# Binding a bacterial phage-related protein

A valine surrounded by charged residues sits at the heart of the site on this target, a phage-related protein from bacteria. All structures and binding effects here are computed, not measured in a laboratory.

Target sequence: MNWSVETLSEIVDEELSSLPEDMKARFVRIAELIAEHGLPNVGRPYVKHLEGFLWEIRMTGKDGISRALYVTAKPKRVVVVRVFIKKTQKTPRKEIKLALQRAKEIEE

Starting minibinder: MTLEEIRALAAEAAERRLGVPVRVTLFLREPDSLVFLARARLPDGPPARFYLVRAEQDGDRVRFRFNGPARVRR

In silico complex, binder last:
């Protein structure tokens, strides 16, 4: 069974769709790598652990960097719960909090 | 083919693959392909599923590639 990349909700779809075209293209490429090779074979610099069960996909572009925050779910699912354009080097605490809050919706 | 014609074919292909209605919107244009967001609506189940559907030009045809489940499980 192959890995898949999903989004939690239409809200996340809209966050993703609002990205610049080059960042969207980066996201698509990483999602295809995950589907083709499996998440364990897609490491740095594409994905990074943040906290607990929360991870991030990193999408660089001409005018900055964006992040897709995700959790994994069985079987072999990447579920994106938040997408935003990053203004600082560190992922803001508020983004981690929002992503973890949304992830609880899946588990409940 | 027009964009709307390709979008409609993508929606038909996704619905056939998943066995449920699918909403398809253009996500990204690339030189030789279009990428759509597809969201399936499951009437009684867990949250609707999201997929990337890539439409690639292949001569005078369009081929579809799905980044998600191959079909709805029974």
């Amino acid at each position: 069974m192959n890995w898949s990349v999903e989004t939690l909700s239409e809200i996340v779809d809209e966050e993703l769709s609002s990205l610049p075209e080059d960042m969207k293209a980066r996201f698509v490429r990483i999602a295809e790598l995950i589907a083709e090779h499996g998440l364990p074979n897609v490491g740095r610099p594409y994905v990074k652990h943040l906290e607990g069960f929360l991870w991030e996909i990193r999408m660089t572009g001409k005018d900055g960097i964006s992040r897709a925050l995700y959790v994994t779910a069985k079987p072999k699912r990447v579920v994106v719960v938040r997408v935003f354009i990053k203004k600082t080097q560190k992922t803001p605490r508020k983004e981690i909090k929002l992503a973890l809050q949304r992830a609880k919706e899946i588990e409940e | 083919m027009t964009l709307e014609e390709i979008r409609a074919l993508a929606a038909e292909a996704a619905e056939r693959r998943l066995g449920v209605p699918v909403r398809v919107t253009l996500f990204l244009r690339e030189p030789d392909s279009l990428v759509f967001l597809a969201r399936a609506r499951l009437p009684d189940g867990p949250p609707a599923r999201f997929y990337l559907v890539r439409a690639e030009q292949d001569g005078d045809r369009v081929r579809f590639r799905f980044n998600g489940p191959a079909r709805v499980r029974r």

That valine, target V28, lies on a helix and meets binder F27, V35 and L52. Replacements always refer to the binder, and each design is built on and compared with the running best, initially the starting minibinder.

## Design 1

Q: What does F27M/R39K do in the first two strands?

A: Predicted affinity is lower. Methionine loses phenylalanine's packing against target S17 and V28. Lysine pairs with target E10 but gives up arginine's hydrogen bonds to T7 and S9 and its salt bridge to D13. Either loss could matter.

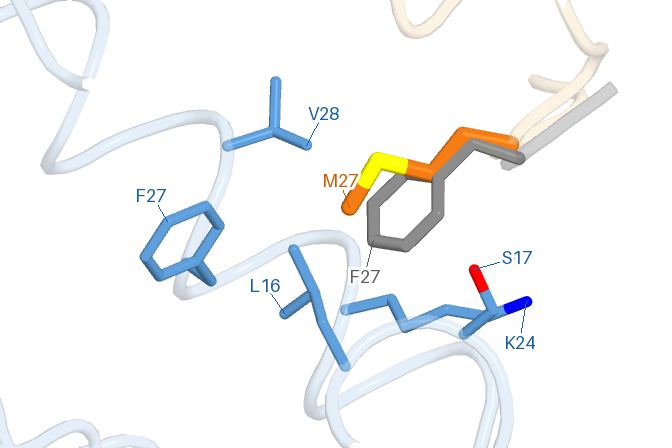
F27M beside target L16, S17, K24 and V28, with the old side chain gray, the new one orange and target residues blue. In every panel, a dashed line is a polar contact in that particular model; the description keeps to bonds found in a majority of the models.

## Design 2

Q: How does R39K/N67K fare?

A: Computed binding goes down. Binder K39 again trades arginine's polar network for a salt bridge to target E10. In the binder's loop, K67 rests against target E32 and A35, without asparagine's hydrogen bond to the A31 backbone.

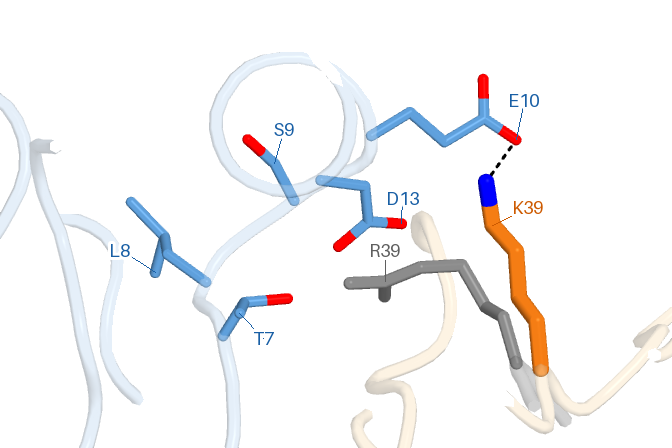
R39K with target T7, S9, E10 and D13.

## Design 3

Q: What follows from F27M/L52W?

A: The pair is predicted to impair binding. On the third strand, tryptophan keeps leucine's contact with target V28 and also reaches target V5, L16 and F27. However, binder M27 loses target V28, and binder N67 loses its hydrogen bond to target A31, which may outweigh those gains.

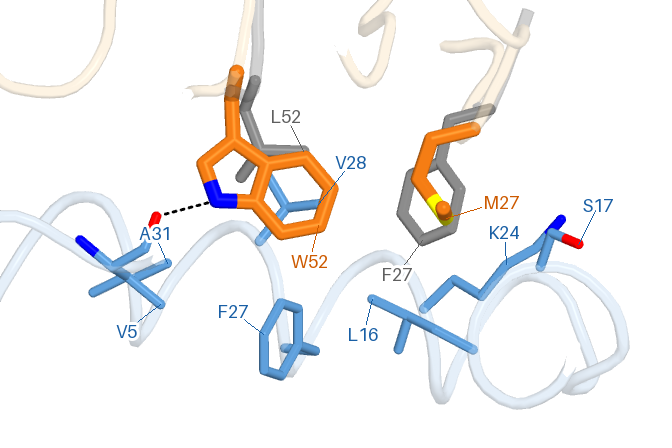
F27M/L52W among target V5, L16, F27, V28 and A31.

## Design 4

Q: How does the complex respond to F27Q/R54N?

A: Predicted affinity is far lower, and the binder cannot be placed reliably. Removing both an aromatic ring from the target's helices and arginine's salt bridge to target E32 plausibly costs too much.

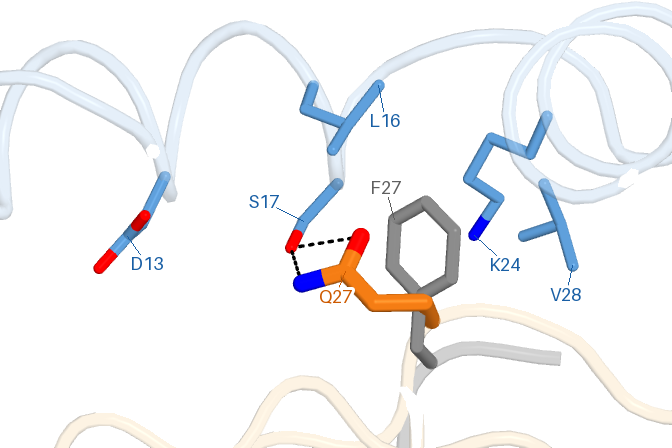
F27Q near target L16, S17, K24 and V28.

## Design 5

Q: What does R49F/F50A do on the third strand?

A: Computed binding goes up, and this becomes the running best. Binder F49 lies against target E6, giving up a salt bridge but removing a positive charge near target R77. Where binder F50 leaned on target E6 and T7, A50 forms a backbone hydrogen bond with T7. Binder N67 also switches its hydrogen bond from target A31 to the V5 backbone. Less bulk may let the backbones pair, though neither replacement is tested alone.

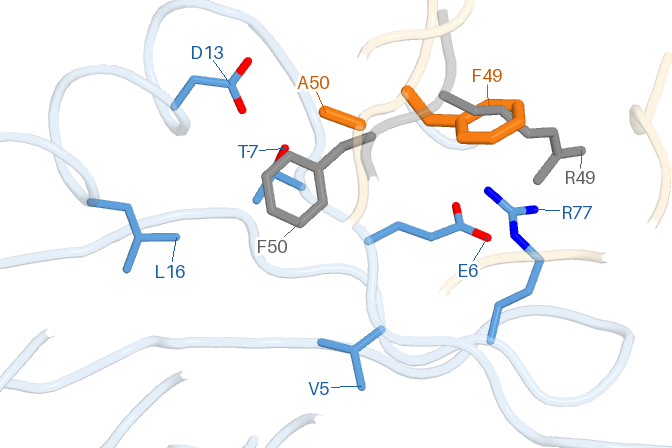
R49F/F50A with target V5, E6, T7 and R77.

## Design 6

Q: What comes of F27V/E30W on the first strand?

A: It is predicted to destabilize the complex. The short valine no longer reaches target S17 or V28, and binder L52 loses that target valine too. Tryptophan's new packing against target A25 apparently does not compensate.

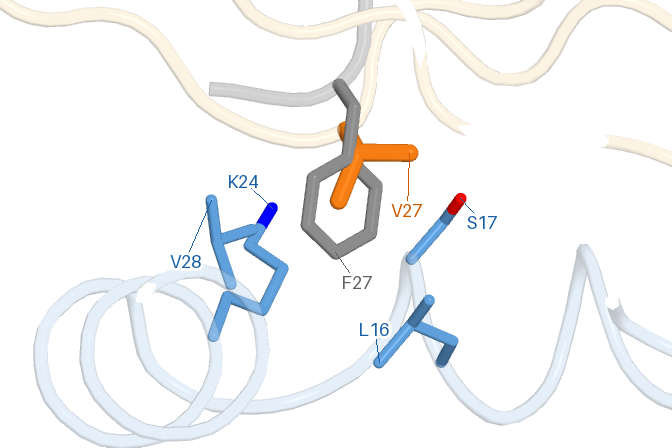
F27V beside target L16, S17, K24 and V28.

## Design 7

Q: How does A50G/G68Q compare?

A: Predicted affinity is essentially unchanged, so neither is kept. Glycine preserves the backbone bond to target T7, which needs no side chain, while the loop glutamine only grazes target S4 and E6.

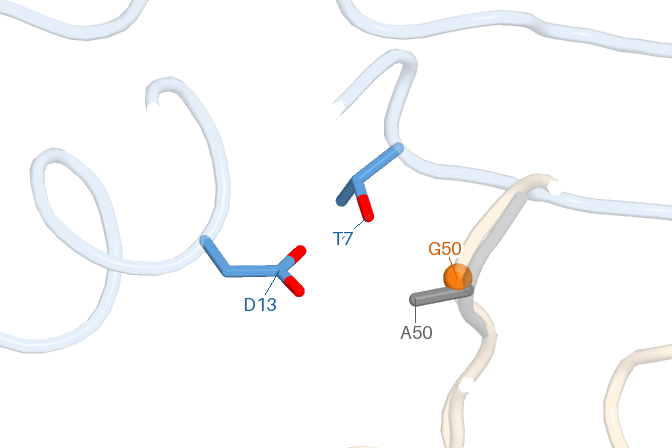
A50G with target T7 and D13.

## Design 8

Q: What is the effect of F27W/P69K?

A: Computed binding goes down sharply. Tryptophan keeps phenylalanine's contacts and adds target F27, while binder position 69 stays peripheral. The backbone bond to target V5 disappears, but the contacts do not readily explain so large a drop.

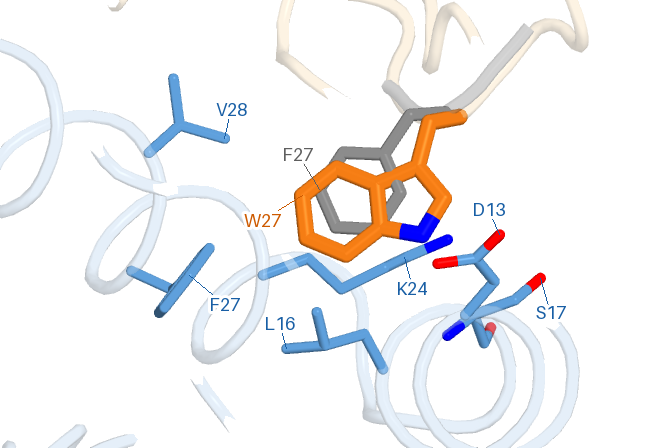
F27W among target L16, K24, F27 and V28.

## Design 9

Q: What happens with L52E/R71M?

A: The pair is predicted to impair binding severely. Leucine's packing against target F27 and V28 gives way to a carboxylate beside target E32. Binder position 71 makes no lasting contact either way, so lost hydrophobic contact and charge repulsion at 52 are the likelier causes.

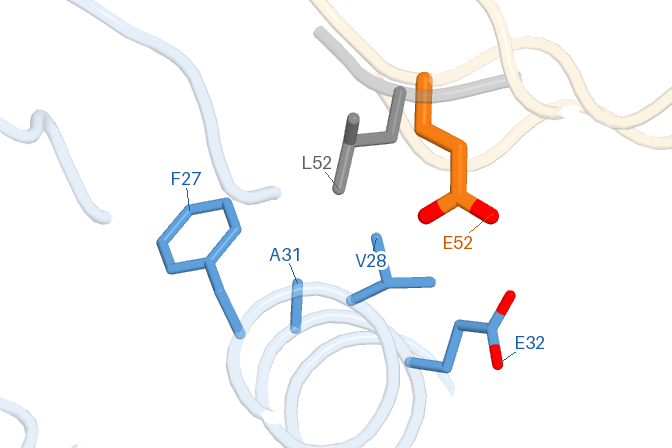
L52E near target F27, V28, A31 and E32.

## Design 10

Q: How does F27L/R54S fare?

A: Predicted affinity is lower. Leucine, though hydrophobic, misses target V28, and serine cannot replace arginine's salt bridge to target E32. The backbone bond to target V5 is also lost.

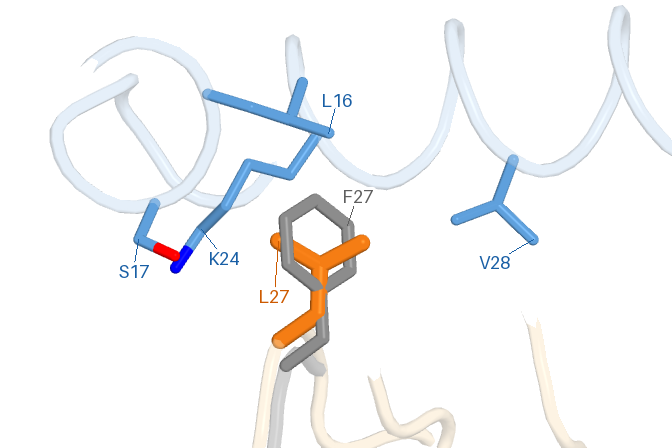
F27L with target L16, S17, K24 and V28.

## Design 11

Q: What does L28K/A50K do?

A: It is predicted to destabilize the complex greatly, leaving no dependable arrangement to inspect. Binder L28 had rested on target E21, K24 and A25, and binder A50 had paired with target T7. Long, charged side chains may disturb both patches at once.

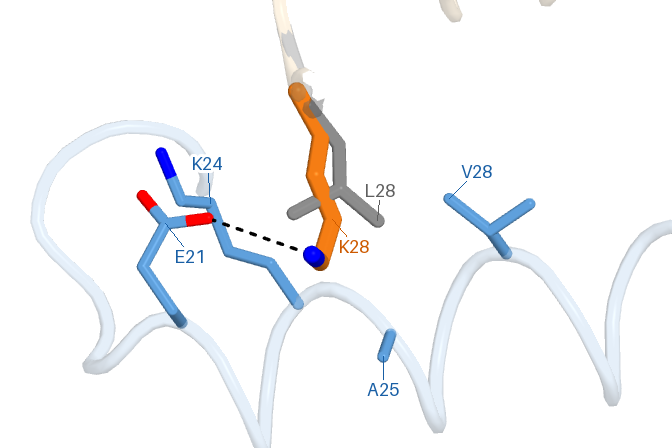
L28K beside target E21, K24, A25 and V28.

## Design 12

Q: What about L28K/N67F?

A: Computed binding goes down. Lysine exchanges leucine's packing against target E21 for a salt bridge. Phenylalanine keeps the backbone bond to target V5 but loses A35. The added charge pair seems not to repay the lost packing.

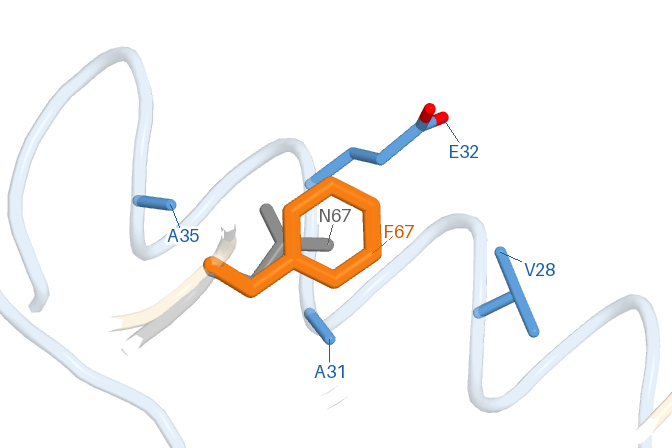
N67F near target A31, E32 and A35.

## Design 13

Q: What results from L28Y/A50E?

A: Predicted affinity is much lower, and the binder's placement is uncertain. Glutamate may be repelled by target D13, and tyrosine may fit poorly where leucine met the helix, but neither idea can be checked against contacts.

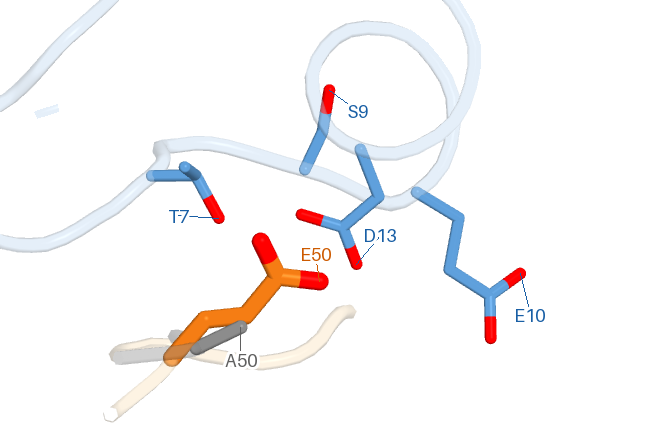
A50E laid onto the earlier design's pose, with target T7, S9, E10 and D13.

## Design 14

Q: How does A50K/P69Q compare?

A: These replacements are predicted to impair binding. Lysine reaches target L8, S9 and D13, but the backbone bonds to T7 and V5 vanish. Binder R39 also loses its hydrogen bonds to target T7 and S9, suggesting that lysine intrudes on its space. Glutamine stays at the fringe.

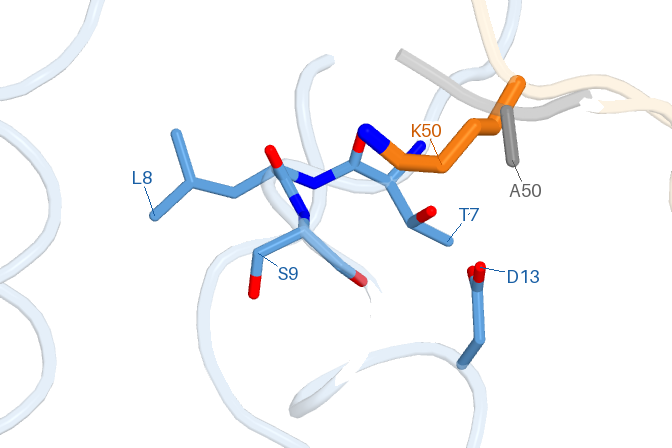
A50K among target T7, L8, S9 and D13.

## Design 15

Q: What follows from E30R/R71K?

A: Computed binding holds about level, and the running best stays. Binder E30 only brushed target A25, and neither new side chain engages the target steadily, which probably explains why a charge reversal is tolerated.

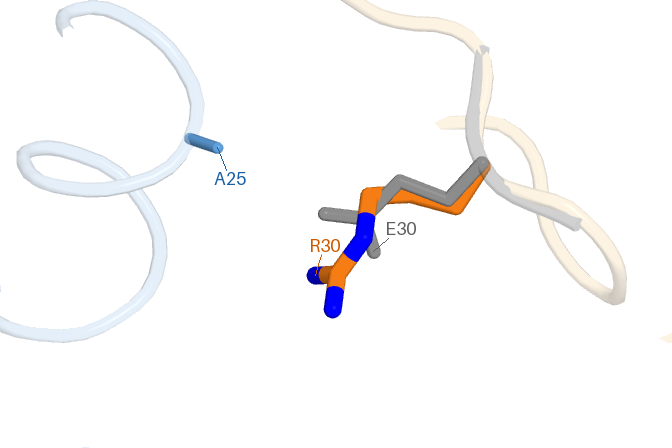
E30R with target A25.

## Design 16

Q: What is the effect of R29P/N67T?

A: The pair is predicted to improve binding, and both are carried forward. Threonine keeps the backbone pairing with target V5, adds a further hydrogen bond to that backbone, and packs against A31 as well as E32 and A35. Binder position 29 remains marginal near target E21, so the contacts point toward threonine, although proline could contribute by stiffening the chain.

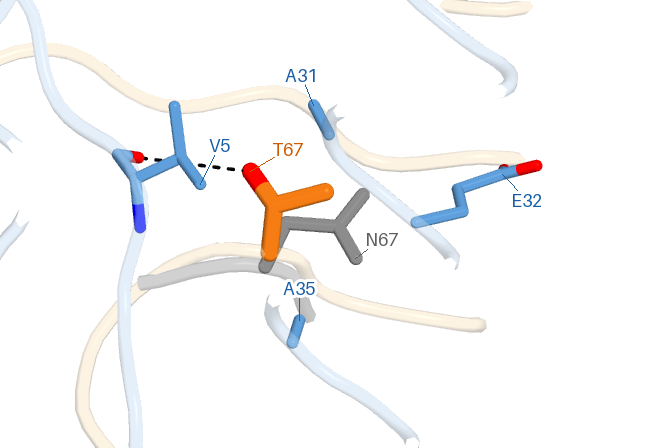
N67T beside target V5, A31, E32 and A35.

## Design 17

Q: What happens with Y51I/R73P?

A: Computed binding goes down steeply, and no trustworthy pose emerges. Proline removes the loop arginine's salt bridge to target E6. Binder Y51 hardly met target V5, but it may have supported the binder's own fold.

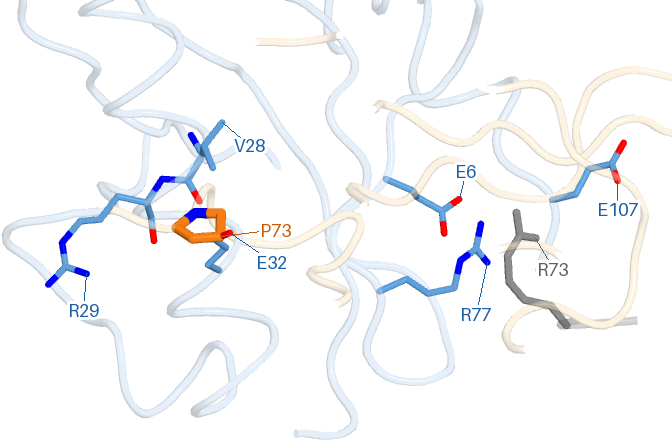
R73P laid onto the earlier design's pose, with target E6, R77 and E107.

## Design 18

Q: What does T25R/L28V do on the first strand?

A: Predicted affinity is far lower, with no reliable binding geometry. Valine may be too short to cover target E21, K24 and A25. Binder T25 had no persistent target contact, so arginine's role is unclear.

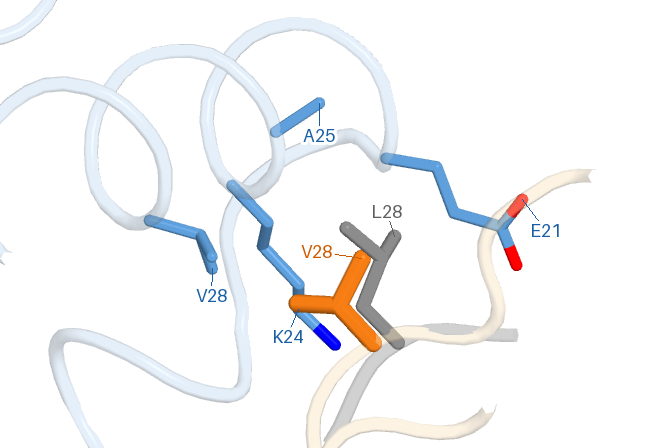
L28V laid onto the earlier design's pose, with target E21, K24 and A25.

## What this target wants

The overall best is design 16, carrying R29P/R49F/F50A/N67T. Its interface is confidently modelled, and its predicted affinity is far higher than the starting minibinder's.

Final sequence: MTLEEIRALAAEAAERRLGVPVRVTLFLPEPDSLVFLARARLPDGPPAFAYLVRAEQDGDRVRFRFTGPARVRR

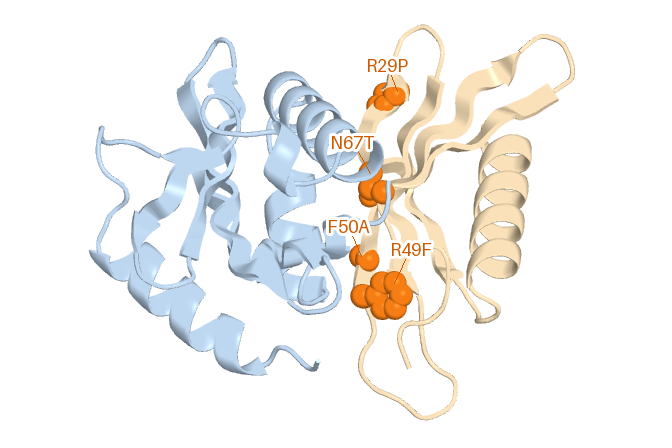
The final complex, with the target pale blue, the binder pale orange and side chains that differ from the start as orange spheres.

Against the target's helices, the predictions favor hydrophobic binder residues: phenylalanine at 27 and leucines at 28 and 52. Along the target strand containing V5 and T7, they favor backbone pairing, with a small residue at binder position 50, phenylalanine at 49 and threonine at 67. Around this core, they favor keeping the binder's arginines: R39 for target T7, S9 and D13, R54 for target E32, and R73 for target E6.

The predictions argue against exchanging binder F27 or L28, putting charged side chains at 50, placing an acid at 52, or substituting lysine for R39. Because every design changes two positions, these individual preferences remain inferences.